# Editing a nanobody against a gene transfer agent family protein

The surface this nanobody covered had two parts: a group of helices with exposed leucines and methionines, and a neighboring stretch of loops rich in charged residues. It belonged to a gene transfer agent family protein from Maritimibacter, and the sequence used may be just one domain of that protein.

Target sequence: MGKGMDPRSRKTFEADGKTWTLQFTTNALVELEEAVGKKIDAFLEAESHSLKDLRTMFWAGLIEHHPEVTQKQAGDIIDAAGGLEAIMGIINGAMTASLPEADAEDGSKGGAVGNGKAAA

Starting nanobody: EVQLVESGGGLVQPGGSLRLSCTTSTSNFRYYTLGWYRQAPGKQRELVASIVFIHYKTYADSMKGRFTISRDNARNTVFLEMNNLTTEDTAVYYCNAYREHRNRPPENYWGQGTQVTVSS

The two are predicted to dock like this:
Amino acid sequence: MGKGMDPRSRKTFEADGKTWTLQFTTNALVELEEAVGKKIDAFLEAESHSLKDLRTMFWAGLIEHHPEVTQKQAGDIIDAAGGLEAIMGIINGAMTASLPEADAEDGSKGGAVGNGKAAA
Amino acid sequence: EVQLVESGGGLVQPGGSLRLSCTTSTSNFRYYTLGWYRQAPGKQRELVASIVFIHYKTYADSMKGRFTISRDNARNTVFLEMNNLTTEDTAVYYCNAYREHRNRPPENYWGQGTQVTVSS
């Protein structure tokens, strides 16, 4: 995913006097899978996550734009932002904007409209 | 277009319990952030609880310990369990479904609301 092609997946927030950019690129998702030891679909569908895994997800979203951030520093950023509750909406928005949906899976010759909606 | 149908509202005595349900028939239900909001007469609509697609839950401070949000992705349903109700919980309760997309505007759907009245 190029940075200019997917602006809704790039989210910013303020913490500790600095602007942070969160984006789940393909490389970010690869790093997340490696760090949590699960395929991305299994990770996202789990009904609960450890604090370690949630920190790892947040860290993975930072590395495209802040490659120097360690997982421990990601935890410090969470605290400075007001805790996981304060940033979970932004994390979720960035992640869901990066994942394919059913209309992307329907890329065969069945659909004439690029959105996959019947009305469009 | 996603349509949300709330049910489970009604009249209950103080100290009582209710379970609200909100159902839709979209194949992409799992990617939505689901929420319950409420609006009492003369007040602005306020968040009660939300649950993101990785099942992380957020509650307004006044609902702590009394309300529980949950989701059943297999049945396209989000629930709100409400316990120890008081007259201050009297409001119209609205279901919300929100999703970010890579190449489209966010989807933001509201149900029509279900009345909860707590009265002796």
């Amino acid at each position: 995913m190029g940075k200019g092609m997917d602006p809704r997946s790039r989210k910013t927030f303020e913490a500790d006097g600095k602007t942070w950019t969160l984006q789940f690129t393909t490389n970010a998702l690869v790093e997340l899978e490696e760090a949590v030891g699960k395929k991305i679909d299994a990770f996202l569908e789990a009904e609960s996550h450890s604090l370690k895994d949630l920190r790892t997800m947040f860290w993975a979203g930072l590395i495209e734009h802040h490659p120097e951030v360690t997982q421990k520093q990601a935890g410090d950023i969470i605290d400075a932002a007001g805790g996981l509750e304060a940033i979970m909406g932004i994390i979720n928005g960035a992640m869901t904007a990066s994942l394919p949906e059913a209309d992307a899976e329907d890329g065969s010759k069945g659909g004439a409209v690029g959105n996959g909606k019947a009305a469009a | 277009e996603v349509q949300l149908v709330e049910s489970g509202g009604g009249l209950v005595q103080p100290g009582g319990s209710l379970r609200l349900s909100c159902t839709t028939s979209t194949s992409n239900f799992r990617y939505y952030t689901l929420g319950w909001y409420r609006q009492a007469p003369g007040k602005q609509r306020e968040l009660v609880a939300s649950i993101v697609f990785i099942h992380y839950k957020t509650y307004a401070d006044s609902m702590k310990g009394r309300f529980t949000i949950s989701r059943d992705n297999a049945r396209n349903t989000v629930f709100l369990e409400m316990n120890n109700l008081t007259t201050e919980d009297t409001a119209v309760y609205y279901c919300n479904a929100y999703r970010e997309h890579r190449n489209r505007p966010p989807e933001n759907y509201w149900g029509q609301g279900t009345q909860v009245t707590v009265s002796s």

In the starting model, the binder's CDR2 lay across the helices, CDR3 reached toward the loops, and CDR1 made a few polar contacts. Every structure and every effect on binding described here came from computation, and none was measured. Each mutant was built on the best design so far, called the baseline, and compared with it. Residues are numbered sequentially along each chain, not by an antibody scheme, and edits always refer to the binder.

## The end of CDR2 and the CDR3 loop

Tyr59His + Pro106Ala left the nanobody a weaker binder in the prediction. Tyr59, in CDR2, had only brushed the target's Glu85, and Pro106, in CDR3, had only brushed its Arg8. Neither replacement kept a steady contact, and the binder shifted on the target. Such faint contacts did little to explain the decline.

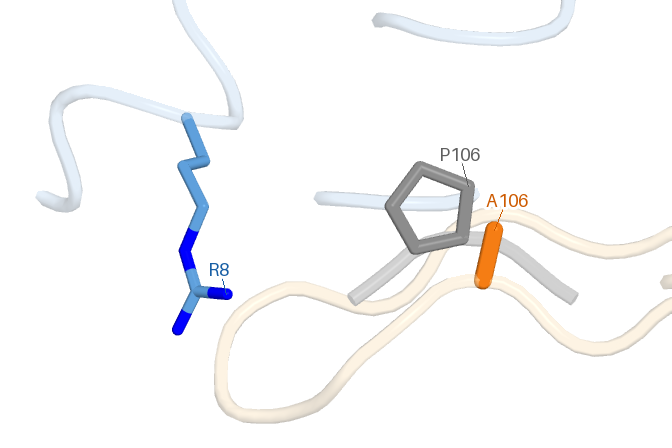
Pro106Ala beside the target's Arg8, with the old side chain in gray, the new one in orange and target residues in blue. Each close-up shows one of several predicted models, with close polar atoms joined by dashes; some don't hold up in repeat predictions, and the text doesn't count them.

The effect of Tyr59Met + His101Glu was a drop in predicted engagement. Met59 made no lasting contact, and the pose moved again. In CDR3, His101 had hydrogen-bonded to the target's own Glu101, whereas the new glutamate merely grazed the target's Arg8. Putting an acid near an acid may have hurt, though either edit could have been responsible.

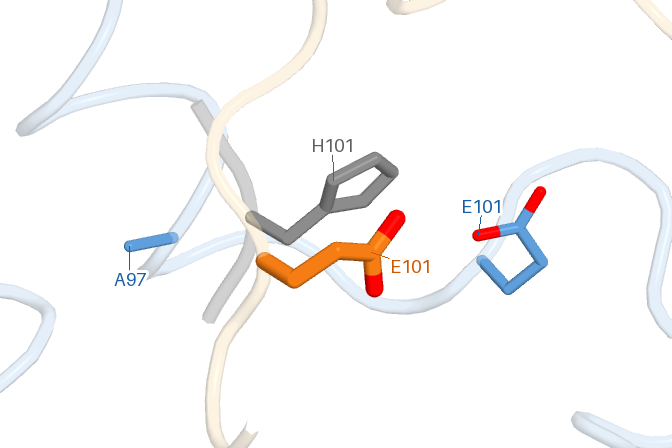
His101Glu with the target's Ala97 and Glu101.

With Pro106Ala alone, the modelled complex seemed about as tightly bound as the baseline. Losing the light touch on the target's Arg8 apparently cost little, which pointed to Tyr59His as the likelier problem in the first mutant. The starting design remained the baseline.

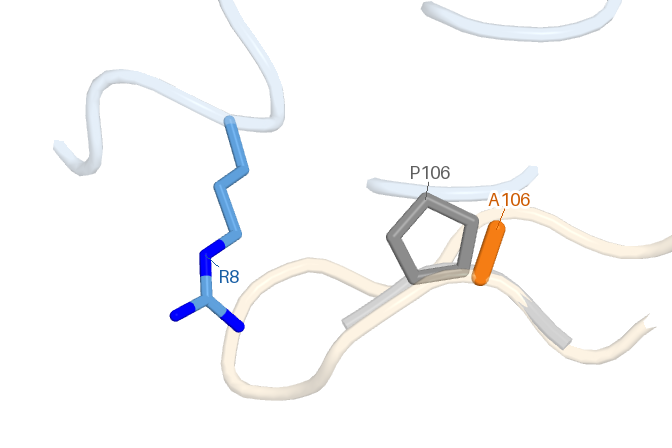
Pro106Ala near the target's Arg8.

## CDR2 across the helices

Val52Gln made for an equally good binder, as predicted, and was not kept. Like valine, this CDR2 glutamine rested against the target's Met88 and Asn92, and it added a hydrogen bond to the Met88 backbone. The binder's Ile54 meanwhile slid from the target's Leu44 to Met88. The new bond may only have repaid the cost of taking a polar group out of water.

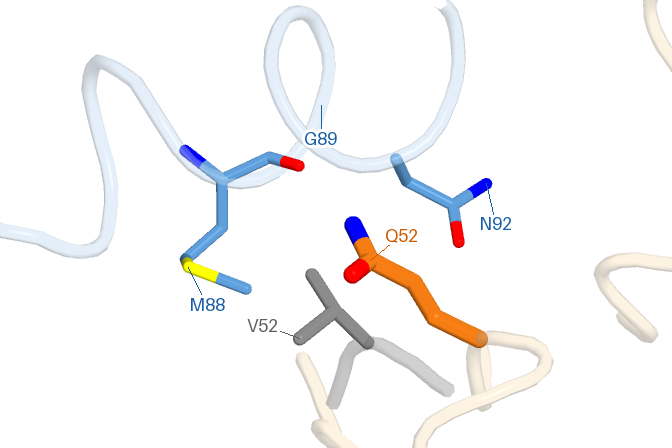
Val52Gln with the target's Met88, Gly89 and Asn92.

Under Tyr56Ile, computed engagement fell sharply. Tyr56 had spread its ring over the target's Leu54, Leu84, Glu85 and Met88, and the mutant could not be placed on the target reliably. A short, branched side chain probably could not cover that broad patch.

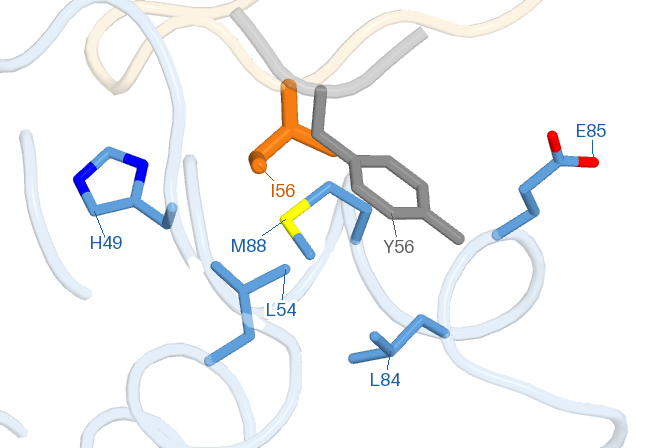
Tyr56Ile with the target's Leu54, Leu84, Glu85 and Met88.

With Ile54Gly, the complex seemed far more loosely bound in the model. Ile54 had nestled against the target's Leu44, His49 and Met57, with its backbone hydrogen-bonded to His49. No trustworthy binding position emerged for the mutant. Glycine removes the hydrophobic side chain and makes a backbone more flexible, and both could have mattered.

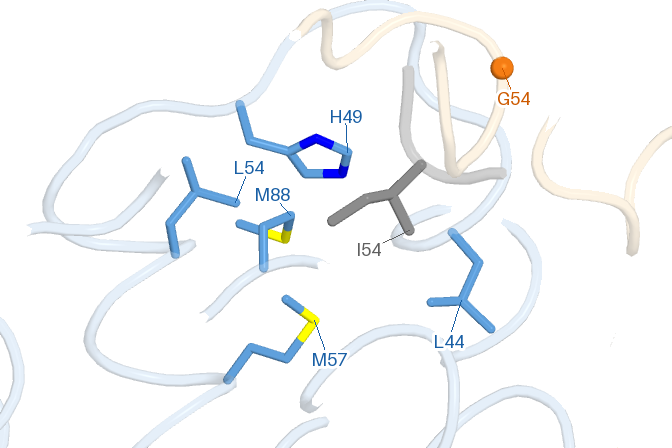
Ile54Gly, laid onto the baseline's pose, with the target's Leu44, His49 and Met57.

Arg30Gly + Tyr56Leu left a much weaker predicted binder. CDR1 lost the salt bridge from Arg30 to the target's Glu45, and Leu56 kept only Met88 from the tyrosine's patch. As the binder moved, its Phe53 also lost a backbone hydrogen bond to the target's Asn92. The damage could not be divided between the edits.

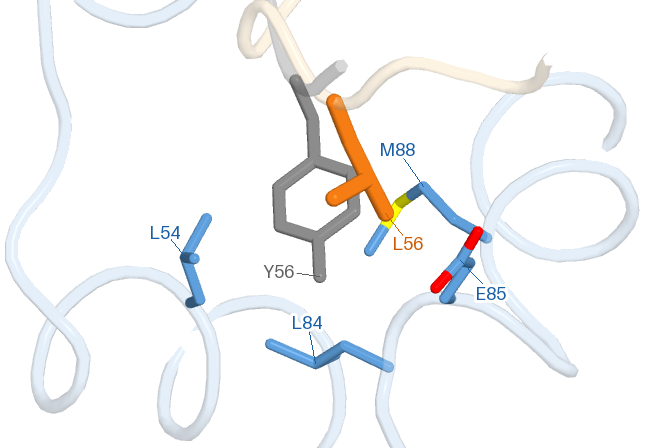
Tyr56Leu with the target's Leu54, Leu84, Glu85 and Met88.

Tyr59Arg greatly reduced predicted engagement. The tyrosine had hardly reached the target's Glu85, yet the mutant had no dependable pose, so contacts did not explain the result. Since mutants carrying histidine and methionine here had also declined, Tyr59 may have been supporting the shape of CDR2.

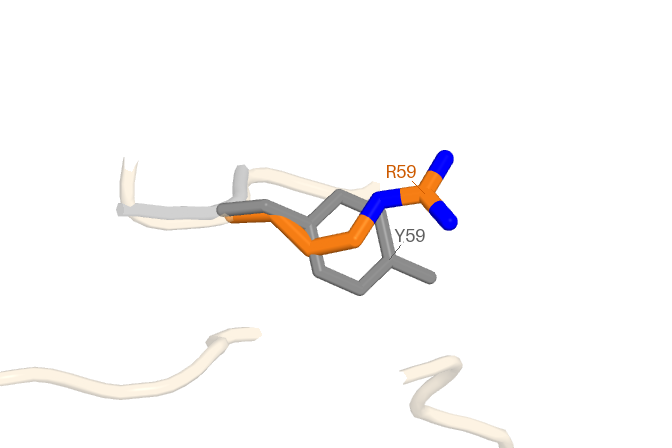
Tyr59Arg, laid onto the baseline's pose, with no target residue close enough to be drawn.

## Around the target's Asn92 and the flanking loops

With Val52Tyr + Arg102Lys, the modelled complex seemed more tightly bound, and this mutant became the baseline. Tyr52 kept valine's contacts with the target's Met88 and Asn92 and also covered Gly89, where the lack of a side chain leaves room for a ring to lie against a helix. In CDR3, Lys102 traded the target's Asp6 for Pro7, kept a backbone hydrogen bond to Ala97, and added others to Arg8 and Glu101. Either edit, or both, could have supplied the gain.

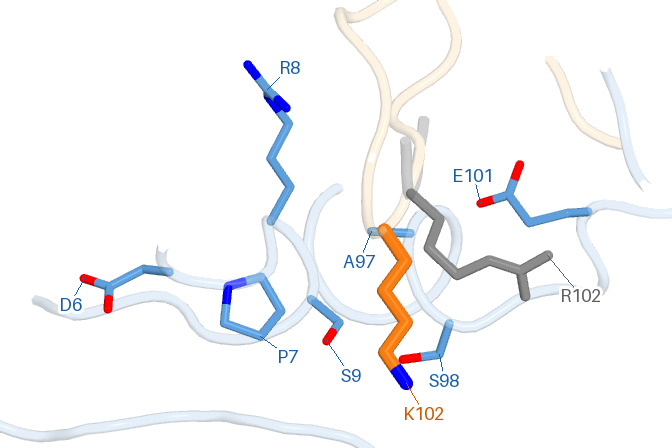
Arg102Lys with the target's Asp6, Pro7, Arg8, Ala97 and Glu101.

Tyr52Arg + Phe53Tyr turned the nanobody into a far weaker binder by prediction. Tyr52 had covered the target's Met88, Gly89 and Asn92, and Phe53 had sat among Leu44, Met95, Thr96 and Leu99. The mutant found no credible pose. Bringing a charge and a hydroxyl onto this largely nonpolar surface may have been too costly.

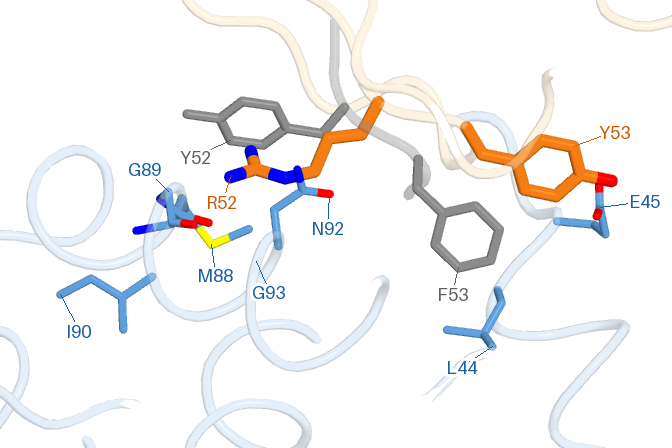
Tyr52Arg + Phe53Tyr, laid onto the baseline's pose, with the target's Leu44, Met88, Gly89 and Asn92.

After Ser27Tyr + Asn28Asp, computed engagement was comparable to the baseline. Neither CDR1 residue had held a steady contact before, and afterward Tyr27 only skimmed the target's Glu105 while Asp28 stayed clear. These positions seemed too peripheral to matter much, and the edits were dropped.

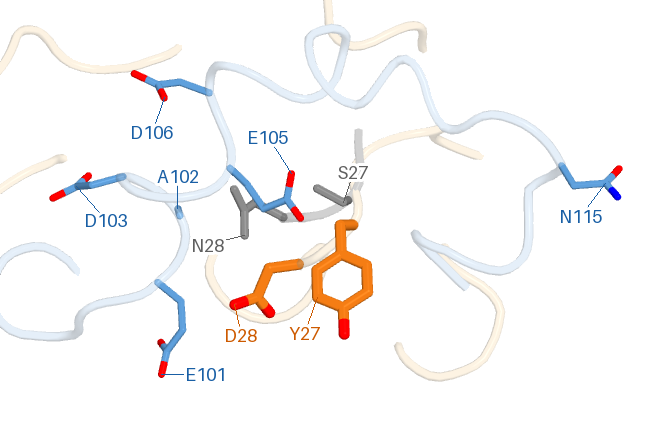
Ser27Tyr + Asn28Asp near the target's Glu101, Asp103 and Glu105.

With Phe53Ile, the complex was predicted to be more tightly bound, and the edit joined the baseline. Isoleucine gave up the target's Leu99 but kept Leu44, Met95, Thr96 and the backbone hydrogen bond to Asn92. The binder resettled: its Ile54 regained Leu44, lost when Tyr52 and Lys102 came in, while its His55 and framework Asn73 both reached the target's Glu45. The smaller side chain apparently let its neighbors fit better.

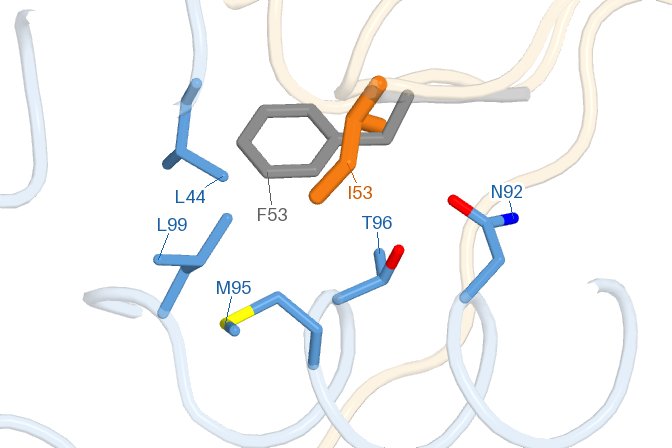
Phe53Ile with the target's Leu44, Asn92, Met95, Thr96 and Leu99.

Thr33Val + His55Trp left the nanobody a much poorer binder in the model. Valine resembles threonine but lacks its hydroxyl, and CDR1 lost its hydrogen bond to the target's Asn92. Trp55 hydrogen-bonded to the backbone of the target's Ala46 but left Glu45. The shift gave the binder's Tyr56 extra contacts while undoing the Ile54 and Asn73 gains just described. The missing hydroxyl and the bulkier ring were both plausible causes.

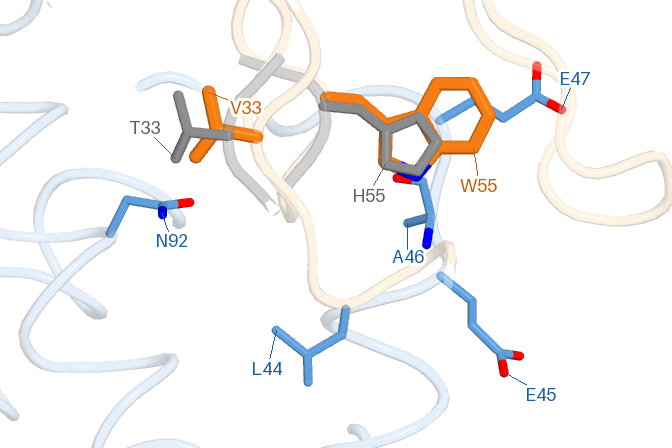
Thr33Val + His55Trp with the target's Glu45, Ala46, Glu47 and Asn92.

The effect of Tyr52Trp + Arg104Ser was a large fall in predicted engagement. Trp52 touched the same target residues as tyrosine, but in the altered pose the binder's Ile54 lost Leu44 and its Tyr56 lost Leu54. In CDR3, Ser104 kept a backbone hydrogen bond to the target's Arg8 but could not replace arginine's salt bridge to Glu101. Crowding, the lost charge pair, or both may have been to blame.

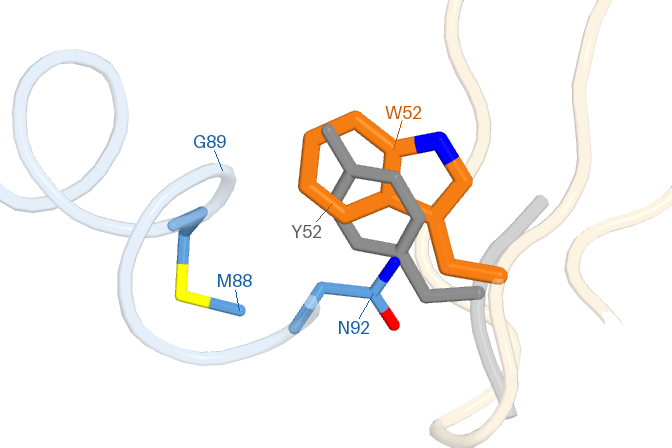
Tyr52Trp with the target's Met88, Gly89 and Asn92.

## CDR3 and the rim of the helices

With Glu100Ile + Asn103Tyr, the computed complex seemed more tightly bound, and both CDR3 edits were carried forward. Ile100 gave up a salt bridge to the target's Lys11, kept Ala97, and added Arg8, Gly93 and Thr96. Asn103 had made only glancing contacts, whereas Tyr103 lay against the target's Met5 and Pro7 and hydrogen-bonded through its backbone to Arg8. The added nonpolar packing seemed to outweigh the lost salt bridge and the loss of Lys102's backbone bond to the target's Ala97, though neither edit was tried alone.

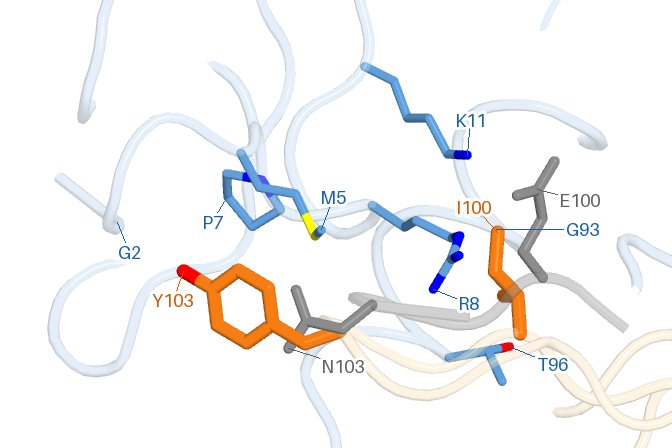
Glu100Ile + Asn103Tyr with the target's Met5, Pro7, Arg8, Lys11, Gly93 and Thr96.

Tyr31Trp + Tyr56Leu gave a weaker predicted binder. Trp31, in CDR1, still met the target's Leu99, and Leu56 met Leu54 and Met88, as tyrosine had in this baseline. The unchanged partners offered no explanation, although every mutant that had replaced Tyr56 with an aliphatic residue had lost ground.

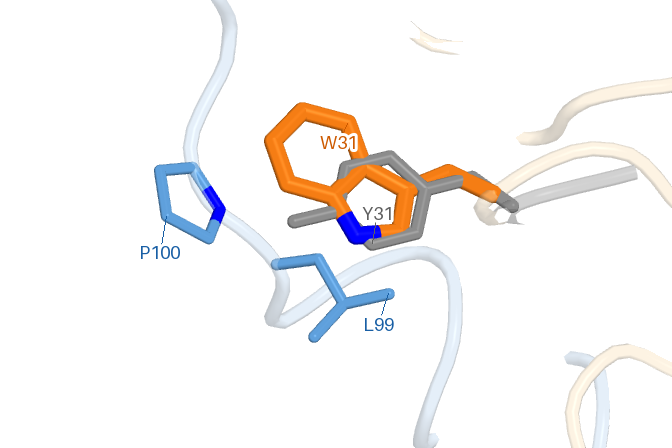
Tyr31Trp with the target's Leu99 and Pro100.

Under His55Tyr + Arg99Trp, modelled engagement was reduced. Tyr55 kept histidine's contacts and added a hydrogen bond to the target's Glu45. In CDR3, Trp99 leaned on the target's Pro100 and bonded to the backbone of Thr96, where arginine had bonded to that of Pro100. But the binder moved, and its Ile100 came away from the target's Gly93, Thr96 and Ala97. That lost packing may have cost more than the new contacts returned.

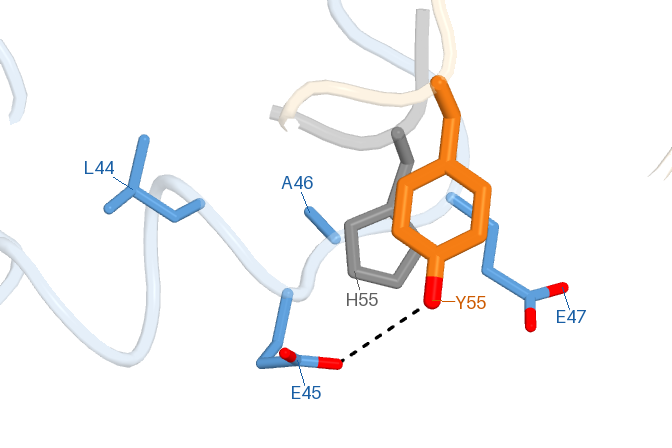
His55Tyr with the target's Leu44, Glu45, Ala46 and Glu47.

## The whole interface

The best design carried Val52Tyr + Phe53Ile + Glu100Ile + Arg102Lys + Asn103Tyr. It was predicted to bind far better than the starting nanobody, with a confidently modelled interface.

Final nanobody: EVQLVESGGGLVQPGGSLRLSCTTSTSNFRYYTLGWYRQAPGKQRELVASIYIIHYKTYADSMKGRFTISRDNARNTVFLEMNNLTTEDTAVYYCNAYRIHKYRPPENYWGQGTQVTVSS

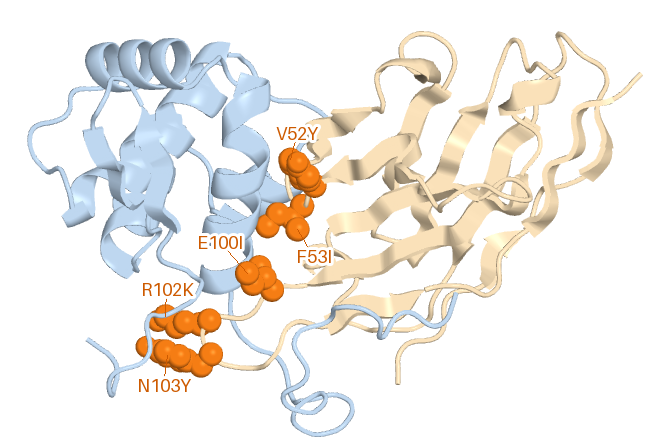
The whole final complex, with the target in pale blue, the binder in pale orange and the side chains that differ from the start as orange spheres.

On the target's helices, the predictions favored a closely fitted, hydrophobic CDR2: tyrosine at binder position 52 over Met88 and Gly89, a compact isoleucine at 53 against Met95 and Thr96, isoleucine at 54 against Leu44 and Met57, and tyrosine at 56 over Leu54 and Met88. They also favored keeping Tyr59, despite its slight contact.

Along the target's loops, the favored CDR3 had nonpolar bulk at positions 100 and 103, with backbone hydrogen bonds to the target's Arg8. The best design also retained polar partners for the target: Thr33 for Asn92, His55 beside Glu45 and Glu47, and Arg104 for Glu101. Much of this evidence came from paired edits, so it was less certain for any one position.

The predictions argued against glycine at 54, aliphatic residues at 56, and any of the replacements tried at 59. More tentatively, they disfavored arginine or tryptophan at 52, larger rings at 55, and an acid at 101. New hydrogen bonds did not by themselves improve predicted binding, particularly when nearby hydrophobic packing slipped.